A phenylalanine, the only aromatic residue in a mostly helical patch rich in charged side chains, marked the site on this target, a bacterial deaminase. The binder was an antibody Fv. All structures and binding outcomes described here were computed, not measured.

Target sequence: MSAPIGPYSPIVRAGSLVVTSGQLGILPSETGPVLVEGGTSAQLRQALANALELLSSEALRIEDVIKATVFLVDMSEFANVNEVWIEFFAGHRPARTAIGVSALPLGASIEIELWAVDPSESSI

Starting Fv: VH: EVQLVESGGGLVQPGGSLRLSCAASGFTFSDHWMHWVRQAPGKGLEWVAVVLPFNGITNYADSVKGRFTISADTSKNTAYLQMNSLRAEDTAVYYCSRSFSLGTGGADYWGQGTLVTVSS VL: DIQMTQSPSSLSASVGDRVTITCRASQDILIFLAWYQQKPGKAPKLLIYSATYLQSGVPSRFSGSRSGTDFTLTISSLQPEDFATYYCQQLNYNYRAVTFGQGTKVEIK

Backbone model:
Amino acid sequence: MSAPIGPYSPIVRAGSLVVTSGQLGILPSETGPVLVEGGTSAQLRQALANALELLSSEALRIEDVIKATVFLVDMSEFANVNEVWIEFFAGHRPARTAIGVSALPLGASIEIELWAVDPSESSI
Amino acid sequence: EVQLVESGGGLVQPGGSLRLSCAASGFTFSDHWMHWVRQAPGKGLEWVAVVLPFNGITNYADSVKGRFTISADTSKNTAYLQMNSLRAEDTAVYYCSRSFSLGTGGADYWGQGTLVTVSS
Amino acid sequence: DIQMTQSPSSLSASVGDRVTITCRASQDILIFLAWYQQKPGKAPKLLIYSATYLQSGVPSRFSGSRSGTDFTLTISSLQPEDFATYYCQQLNYNYRAVTFGQGTKVEIK
């Protein structure tokens, strides 16, 4: 599970709602978190894996995600983002916002945040 | 209900070819990872190949790379395994399975399997 | 390549026993491990996914746990229908590659 790189919680529960902080394509190393090699696609794969590990700590799975936000430095990478997205989400279609930004922490090319609803806590 | 039905197994000589089919129903085929997994008689499970029908992305076990080709036809909801240059060690029951997400890694539905025997 | 070392290869147990099966990954695979049950002549059945999450319809006596790269399947009180072979399965999400453990046969004592 990736440790936060600043003064925030990586994941927060408010009743049935569970939200992650922004997740980067990082792995731990002896000198602190490092971005994975391989550009935007590799960073997104790692960011999604990190976010899913966080959701798993709350007994949630990718199918419980209802909203995602994608922060992307180079919008020309959007097609590559969509390819990695379908690899992870498959037939699940959360609401998604994607926006272009000038810079991200650690010089990352992509950052994501996820919102999920705990079905065991949801009542209808 | 989700169903996966394999067909196309049989007896073949070494160096021969077979094409296996996995007919899928009960779910959105294009959006799910489709796998072939084999099991030699009396042995454990061995993953063979995967395809995502949506965009045709694939991967293969090293033991079959260059000899086997996985594909999917979304108009028929069918995954295929083209097996060329068959060897005795390819003898197995071949299962088709579906994983509901790459991120979870679990195969939640499996077919009944089709037997491939490679023998002179 | 990620290798999965599953142990033991077989075990004998009685109805009511607590059974523990272990898989060790050669690299960090995060939570991307599943457990399957297979009975003779049948396709595998998914028990646990994402290391710890119980698949729908699987009895609560089955549980999964993770400590680093060590993963454990536990059957808290073995039942007659649990005599089967069990496999772990990892996913390498970077390369879309799958590896199964060697299997553990659980036999009646």

Numbering runs sequentially along each chain rather than by an antibody scheme. Binder residues are marked heavy or light, and all others belong to the target.

That phenylalanine was target Phe88. In the starting model, light Tyr93 lay against it and against target Gln46 and Ala49, while heavy Trp33 and heavy Leu102 hydrogen-bonded to the backbone of its neighbor, Glu87. CDR-L1 rested along the helix bearing target Ala49, Glu53 and Ser56. Salt bridges joined heavy Asp31 to target Arg93, light Arg66 to target Glu53, and light Arg96 to target Glu87.

## Step 1: heavy 52

Heavy L52V weakened predicted binding relative to the starting design, which remained the current lead. The leucine, in CDR-H2, had rested against target Ile86, and the variant could not be placed reliably. Valine is also hydrophobic, but it is shorter and branches closer to the backbone, so it may have lacked the necessary reach.

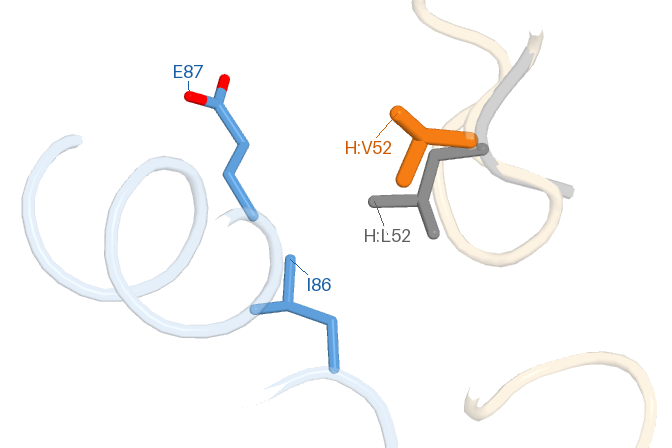
Heavy L52V is laid onto the earlier design's pose, with the old side chain gray, the new one orange, and target Ile86 and Glu87 blue. In every panel, a dashed line is a polar contact in that particular model; the text follows the consensus of the predictions, so the two can differ.

## Step 2: light 32

Light F32Q made the Fv far less likely to bind, by the model, and was discarded. This CDR-L1 ring had covered target Ala49, and without it no dependable binding geometry emerged. An alanine leaves a shallow, nonpolar spot on a helix, which a flat ring probably covered better than a flexible, polar amide could.

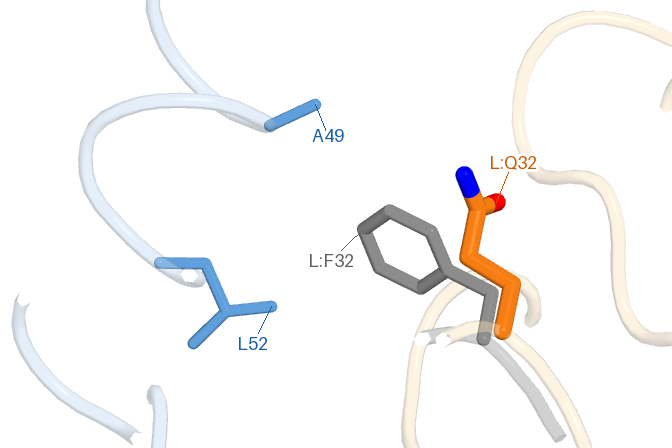
Light F32Q is shown beside target Ala49 and Leu52.

## Step 3: heavy 100 and 101

Heavy F100K/S101G was far superior by the score and became the current lead. In CDR-H3, the phenylalanine had pressed against target Glu63, whereas the lysine only grazed Glu63 and Ala90. The serine's hydrogen bond to the backbone of target Phe88 disappeared, but heavy Gly103 formed a main-chain bond to that residue instead.

Lysine is a natural neighbor for a carboxylate, and glycine may have let the loop settle into its new backbone pairing. Neither mutation was tested alone, so the credit belonged to the pair.

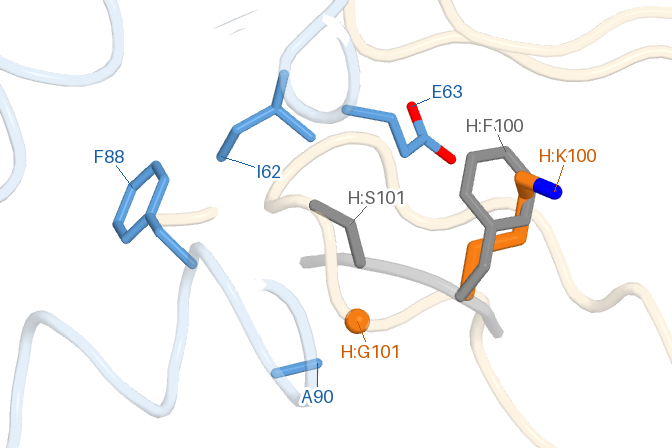
Heavy F100K/S101G is shown with target Ile62, Glu63, Phe88 and Ala90.

## Step 4: light 94

Light N94R was predicted to be advantageous and was carried forward. The CDR-L3 asparagine had only brushed target Gln46. Arginine hydrogen-bonded to it and also lay against target Leu27. Length was the likely benefit, since arginine offers a nonpolar stem as well as hydrogen-bond donors at its tip.

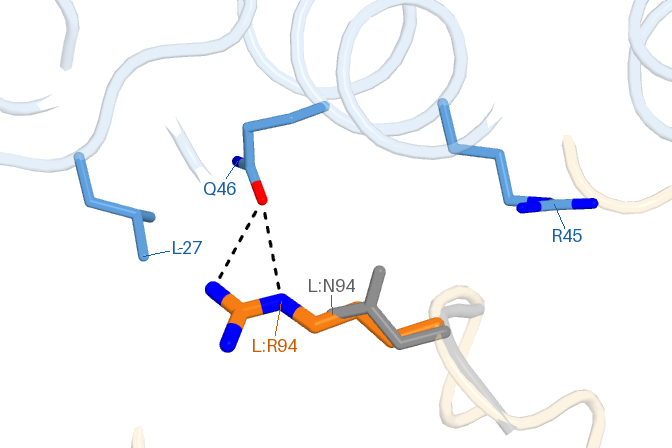
Light N94R appears with target Leu27, Arg45 and Gln46.

## Step 5: heavy 31, light 96

With heavy D31G/light R96G, predicted binding was much weaker, and the current lead stood. The mutations removed the side chains that formed salt bridges with target Arg93 and Glu87, respectively, and the model found no trustworthy arrangement. Light Arg96 had also been near the like charge of target Arg45, but any relief there was apparently outweighed by the lost bridges or by looser loops.

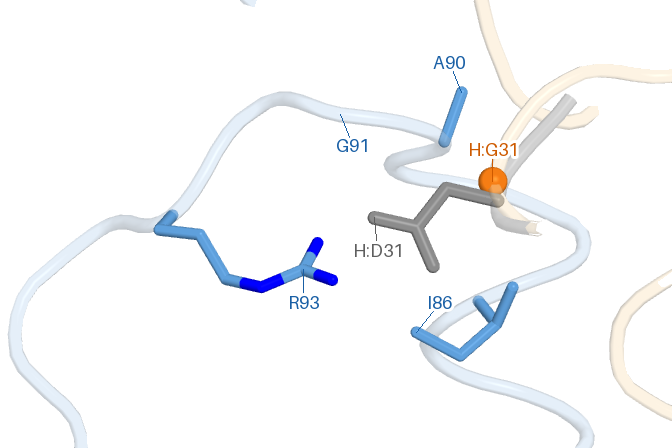
Heavy D31G is overlaid on the earlier design's pose, near target Ile86, Ala90, Gly91 and Arg93.

## Step 6: heavy 102, light 49

Heavy L102K/light Y49D was predicted to be very damaging and was dropped. Heavy Leu102 had contacted target Glu87 and Phe88, pairing with the Glu87 backbone, but lysine kept only the Phe88 contact. Light Tyr49, a framework residue, had hydrogen-bonded to target Arg61, while aspartate ended up near the negative Glu63.

The Fv shifted, bringing heavy Lys100 near the positive Arg61 and breaking the hydrogen bonds of heavy Gly103 and light Tyr93. With opposite charges so close together on the target, an added charge could plausibly meet repulsion as easily as attraction.

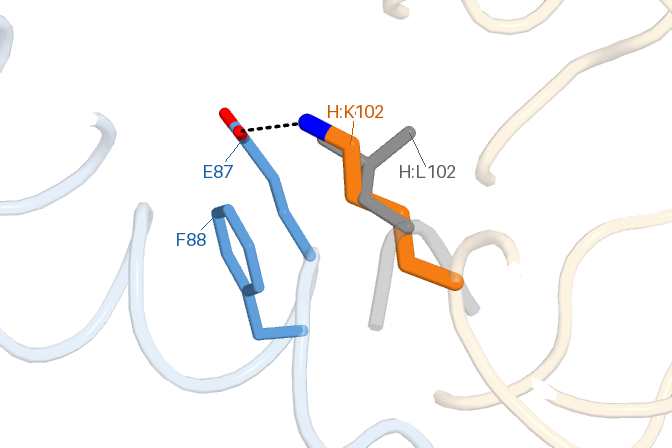
Heavy L102K is shown next to target Glu87 and Phe88.

## Step 7: heavy 103, light 31 and 94

The heavy G103Y/light I31H/light R94L variant was expected to be a much weaker binder and was set aside. Heavy Gly103 had paired with the target Phe88 backbone, light Ile31 had lain across Leu52, Glu53 and Ser56, and light Arg94 had bonded to Gln46. A tyrosine may not have fitted where glycine came so close, but with three mutations and no reliable structure, the cause stayed open.

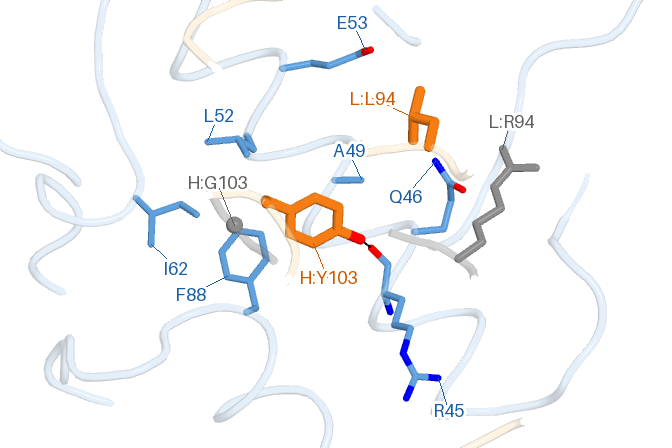
Heavy G103Y/light R94L is drawn with target residues including Gln46, Ala49, Leu52 and Phe88.

## Step 8: heavy 32 and 99, light 96

Heavy H32Y/heavy S99I/light R96F strengthened predicted binding, and all three mutations entered the current lead. In CDR-H1, heavy Tyr32 extended the histidine's contact with target Ala90 to Gly91. Heavy position 99 had no consistent contact before or after. Light Phe96 gave up the salt bridge to target Glu87 and settled against Arg45, as did light Tyr93.

Replacing a positive charge beside target Arg45 with an aromatic face may have helped, although this step did not isolate that effect. Unlike the glycine of step 5, phenylalanine supplied a contact in place of the charge.

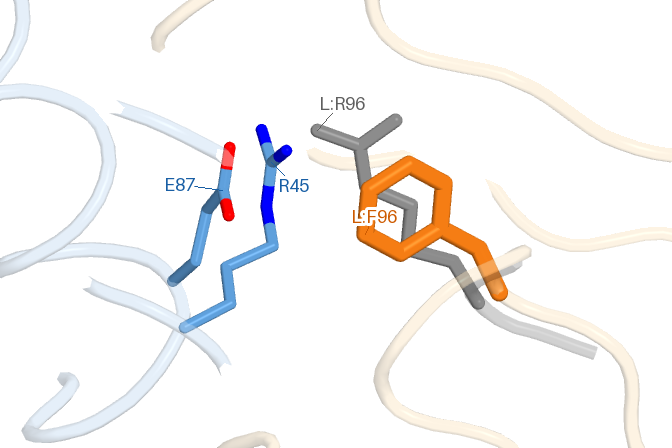
Light R96F is shown with target Arg45 and Glu87.

## Step 9: heavy 55, light 53 and 93

Heavy N55G/light Y53W/light Y93E was far inferior by the score and was not kept. In CDR-L2, tryptophan spread from target Arg61 onto Ala59 and Leu60, while heavy Gly55 retained little of the asparagine's contact with Glu83. Light Glu93 still met target Phe88 but lost Arg45, Ala49 and Gln46, hydrogen bond included. The tryptophan's broader footprint apparently could not offset the losses.

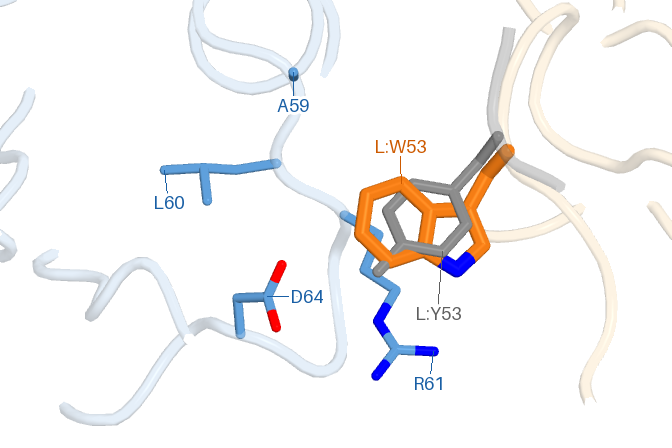
Light Y53W appears beside target Ala59, Leu60, Arg61 and Asp64.

## Step 10: heavy 32, light 93 and 94

By the model, heavy Y32W/light Y93N/light R94T was much less likely to bind, leaving the current lead unchanged. Heavy Trp32 preserved the contacts with target Ala90 and Gly91. CDR-L3, however, lost much of its hold: light Asn93 merely skimmed target Leu52, and light Thr94 made no lasting contact. Since light Arg94 was by then only marginally engaged, losing light Tyr93 seemed the likelier cause.

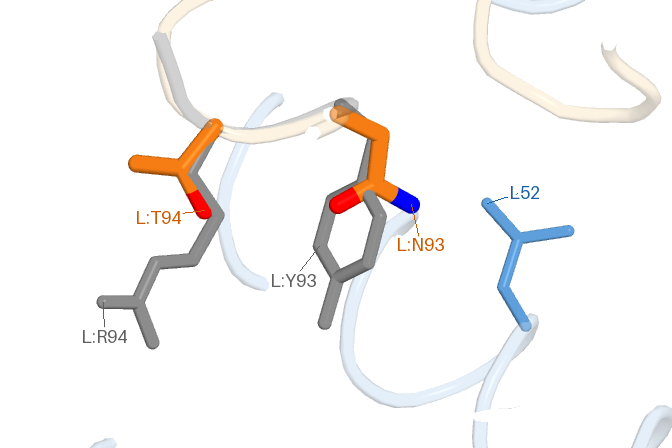
Light Y93N/R94T is shown near target Leu52, with the old binder laid onto the new pose.

## Step 11: light 32 and 53

Predicted binding was far weaker with light F32Y/Y53L, which was rejected. Light Tyr32 gained a hydrogen bond to the backbone of target Ala49, but both it and light Ile31 lost contact with Leu52. Light Leu53 touched target Ala59 and Arg61, while light Tyr49 lost its bond to Arg61. The added hydroxyl may have displaced CDR-L1 from a nonpolar patch, though the leucine could also have contributed.

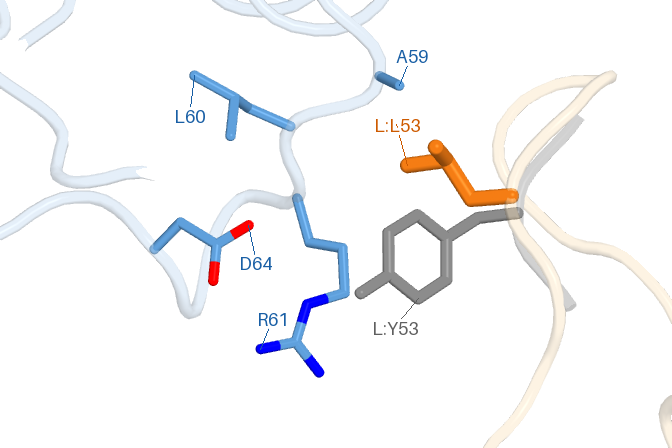
Light Y53L is drawn with target Ala59, Leu60, Arg61 and Asp64.

## Step 12: heavy 30, light 32 and 52

Heavy S30K/light F32L/light T52K was inferior by the score, so the current lead held. Neither lysine found a firm partner. Light Leu32 kept target Leu52 but no longer covered Ala49, suggesting that hydrophobicity alone did not replace the ring's breadth. Light Arg94 regained its hold on target Leu27 and Gln46, but light Tyr93 stopped packing against Arg45 and Gln46.

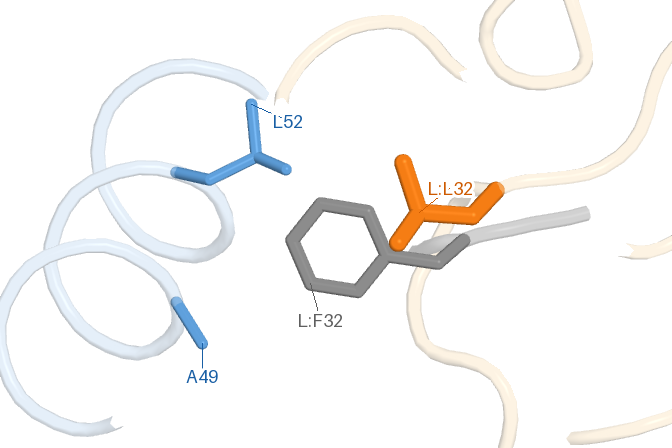
Light F32L is shown beside target Ala49 and Leu52.

## Step 13: heavy 101, light 53 and 93

Heavy G101M/light Y53D/light Y93H was predicted to be severely damaging and went no further. Methionine reached target Ile62, Glu63, Phe89 and His92, and aspartate stayed against Arg61 without forming a salt bridge. Histidine kept the bond to target Gln46 and the contact with Ala49, but lost Arg45 and Phe88. Light Phe32 also came off target Leu52. The new contacts may have been worth less than the aromatic packing that disappeared.

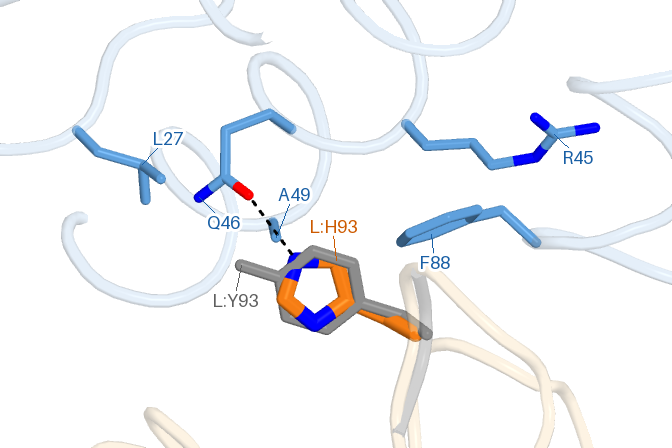
Light Y93H appears among target Leu27, Arg45, Gln46, Ala49 and Phe88.

## Step 14: heavy 57, light 53 and 93

Heavy I57T/light Y53S/light Y93D was expected to give a far weaker binder and was discarded. Heavy Ile57 had been peripheral, and light Ser53 still touched target Arg61. The largest change was at light Asp93, which lost target Gln46 and Phe88 and scarcely reached Arg45 or Ala49. Despite the nearby positive charge, aspartate was probably too short and polar to replace the ring.

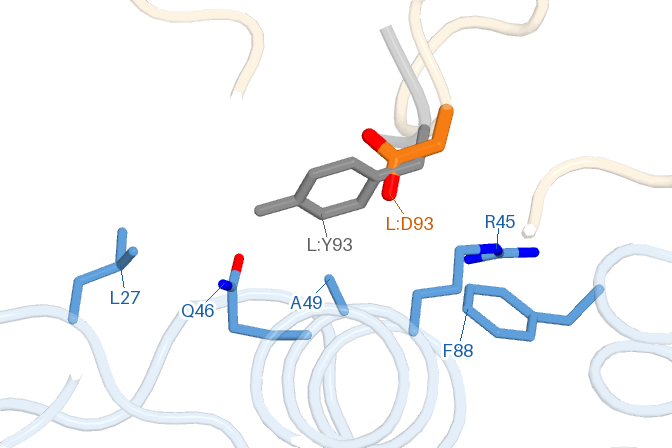
Light Y93D is shown with target Leu27, Arg45, Gln46, Ala49 and Phe88.

## Step 15: heavy 33, light 93

The model rated heavy W33R/light Y93E far less likely to bind, and the current lead was retained. No convincing complex was obtained. Heavy Trp33 had lain on target Glu87 and bonded to its backbone, while light Tyr93 had spanned from Gln46 to Phe88. Removing both rings plausibly cost more than the seemingly complementary charges could return.

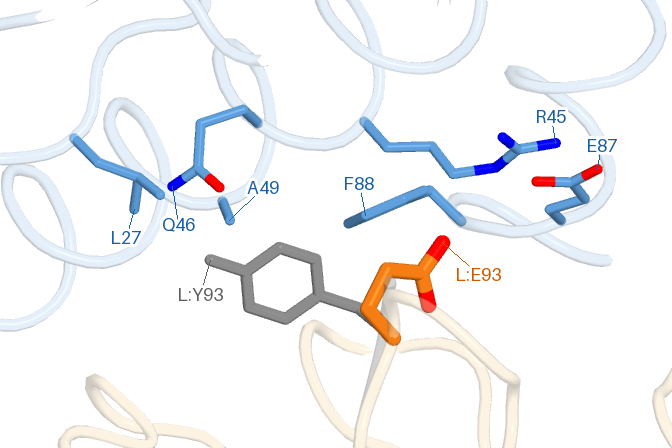
Light Y93E is superimposed on the earlier design's pose, with target Leu27, Arg45, Gln46, Ala49, Glu87 and Phe88.

## Step 16: heavy 32, light 31

Heavy Y32R/light I31Y greatly weakened predicted binding and was not adopted. Heavy Arg32 kept target Ala90 but lost Gly91, and light Tyr31 touched the same residues as the isoleucine had. Elsewhere, heavy Leu52 left target Ile86 and light Phe32 left target Leu52. The bulkier tyrosine may have crowded its neighbor, but these modest changes did not fully explain so large a drop.

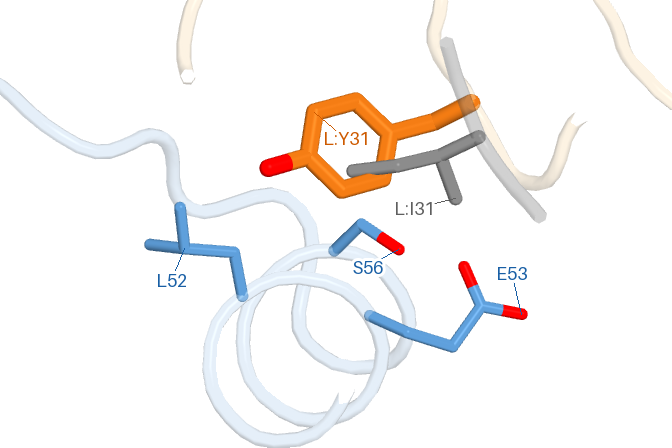
Light I31Y is drawn against target Leu52, Glu53 and Ser56.

## The final design

The best design came from step 8 and was far superior to the start by the score. It carried heavy H32Y/S99I/F100K/S101G and light N94R/R96F.

Final Fv: VH: EVQLVESGGGLVQPGGSLRLSCAASGFTFSDYWMHWVRQAPGKGLEWVAVVLPFNGITNYADSVKGRFTISADTSKNTAYLQMNSLRAEDTAVYYCSRIKGLGTGGADYWGQGTLVTVSS VL: DIQMTQSPSSLSASVGDRVTITCRASQDILIFLAWYQQKPGKAPKLLIYSATYLQSGVPSRFSGSRSGTDFTLTISSLQPEDFATYYCQQLNYRYFAVTFGQGTKVEIK

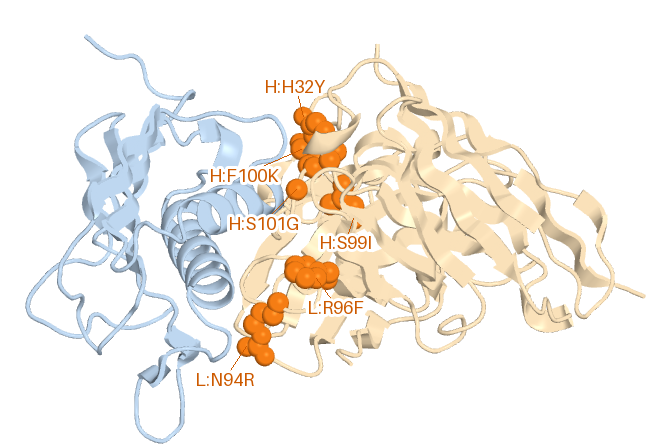
The whole final complex is shown with the target pale blue, the binder pale orange, and the side chains that differ from the start as orange spheres.

Its interface was modelled with confidence. Heavy Lys100 now formed a salt bridge with target Glu63, while light Arg94 was no longer among the firm contacts.

On the light chain, the predictions favored aromatic rings against the target's helices: light Phe32 over Ala49 and Leu52, light Phe96 on Arg45, and light Tyr93 bonding to Gln46 while reaching Phe88. Every variant that replaced light Phe32 or light Tyr93 fared worse, though only light F32Q was tested alone. The preferred design also kept light Ile31 along the helix and light Tyr49 bonded to target Arg61.

On the heavy chain, they favored a leucine's reach at position 52 toward target Ile86, and rings at positions 32 and 33 against target Ala90 and Glu87. In CDR-H3, they favored heavy Leu102 flanked by glycines, pairing with the backbone of target Glu87 and Phe88. Charges were best placed where they had a clear partner, as heavy Asp31, heavy Lys100 and light Arg66 did. The predictions argued against trading interface rings for small or charged side chains, placing like charges beside target Arg45, Arg61 or Glu63, and adding contacts at the expense of the packing around target Ala49, Leu52 and Phe88.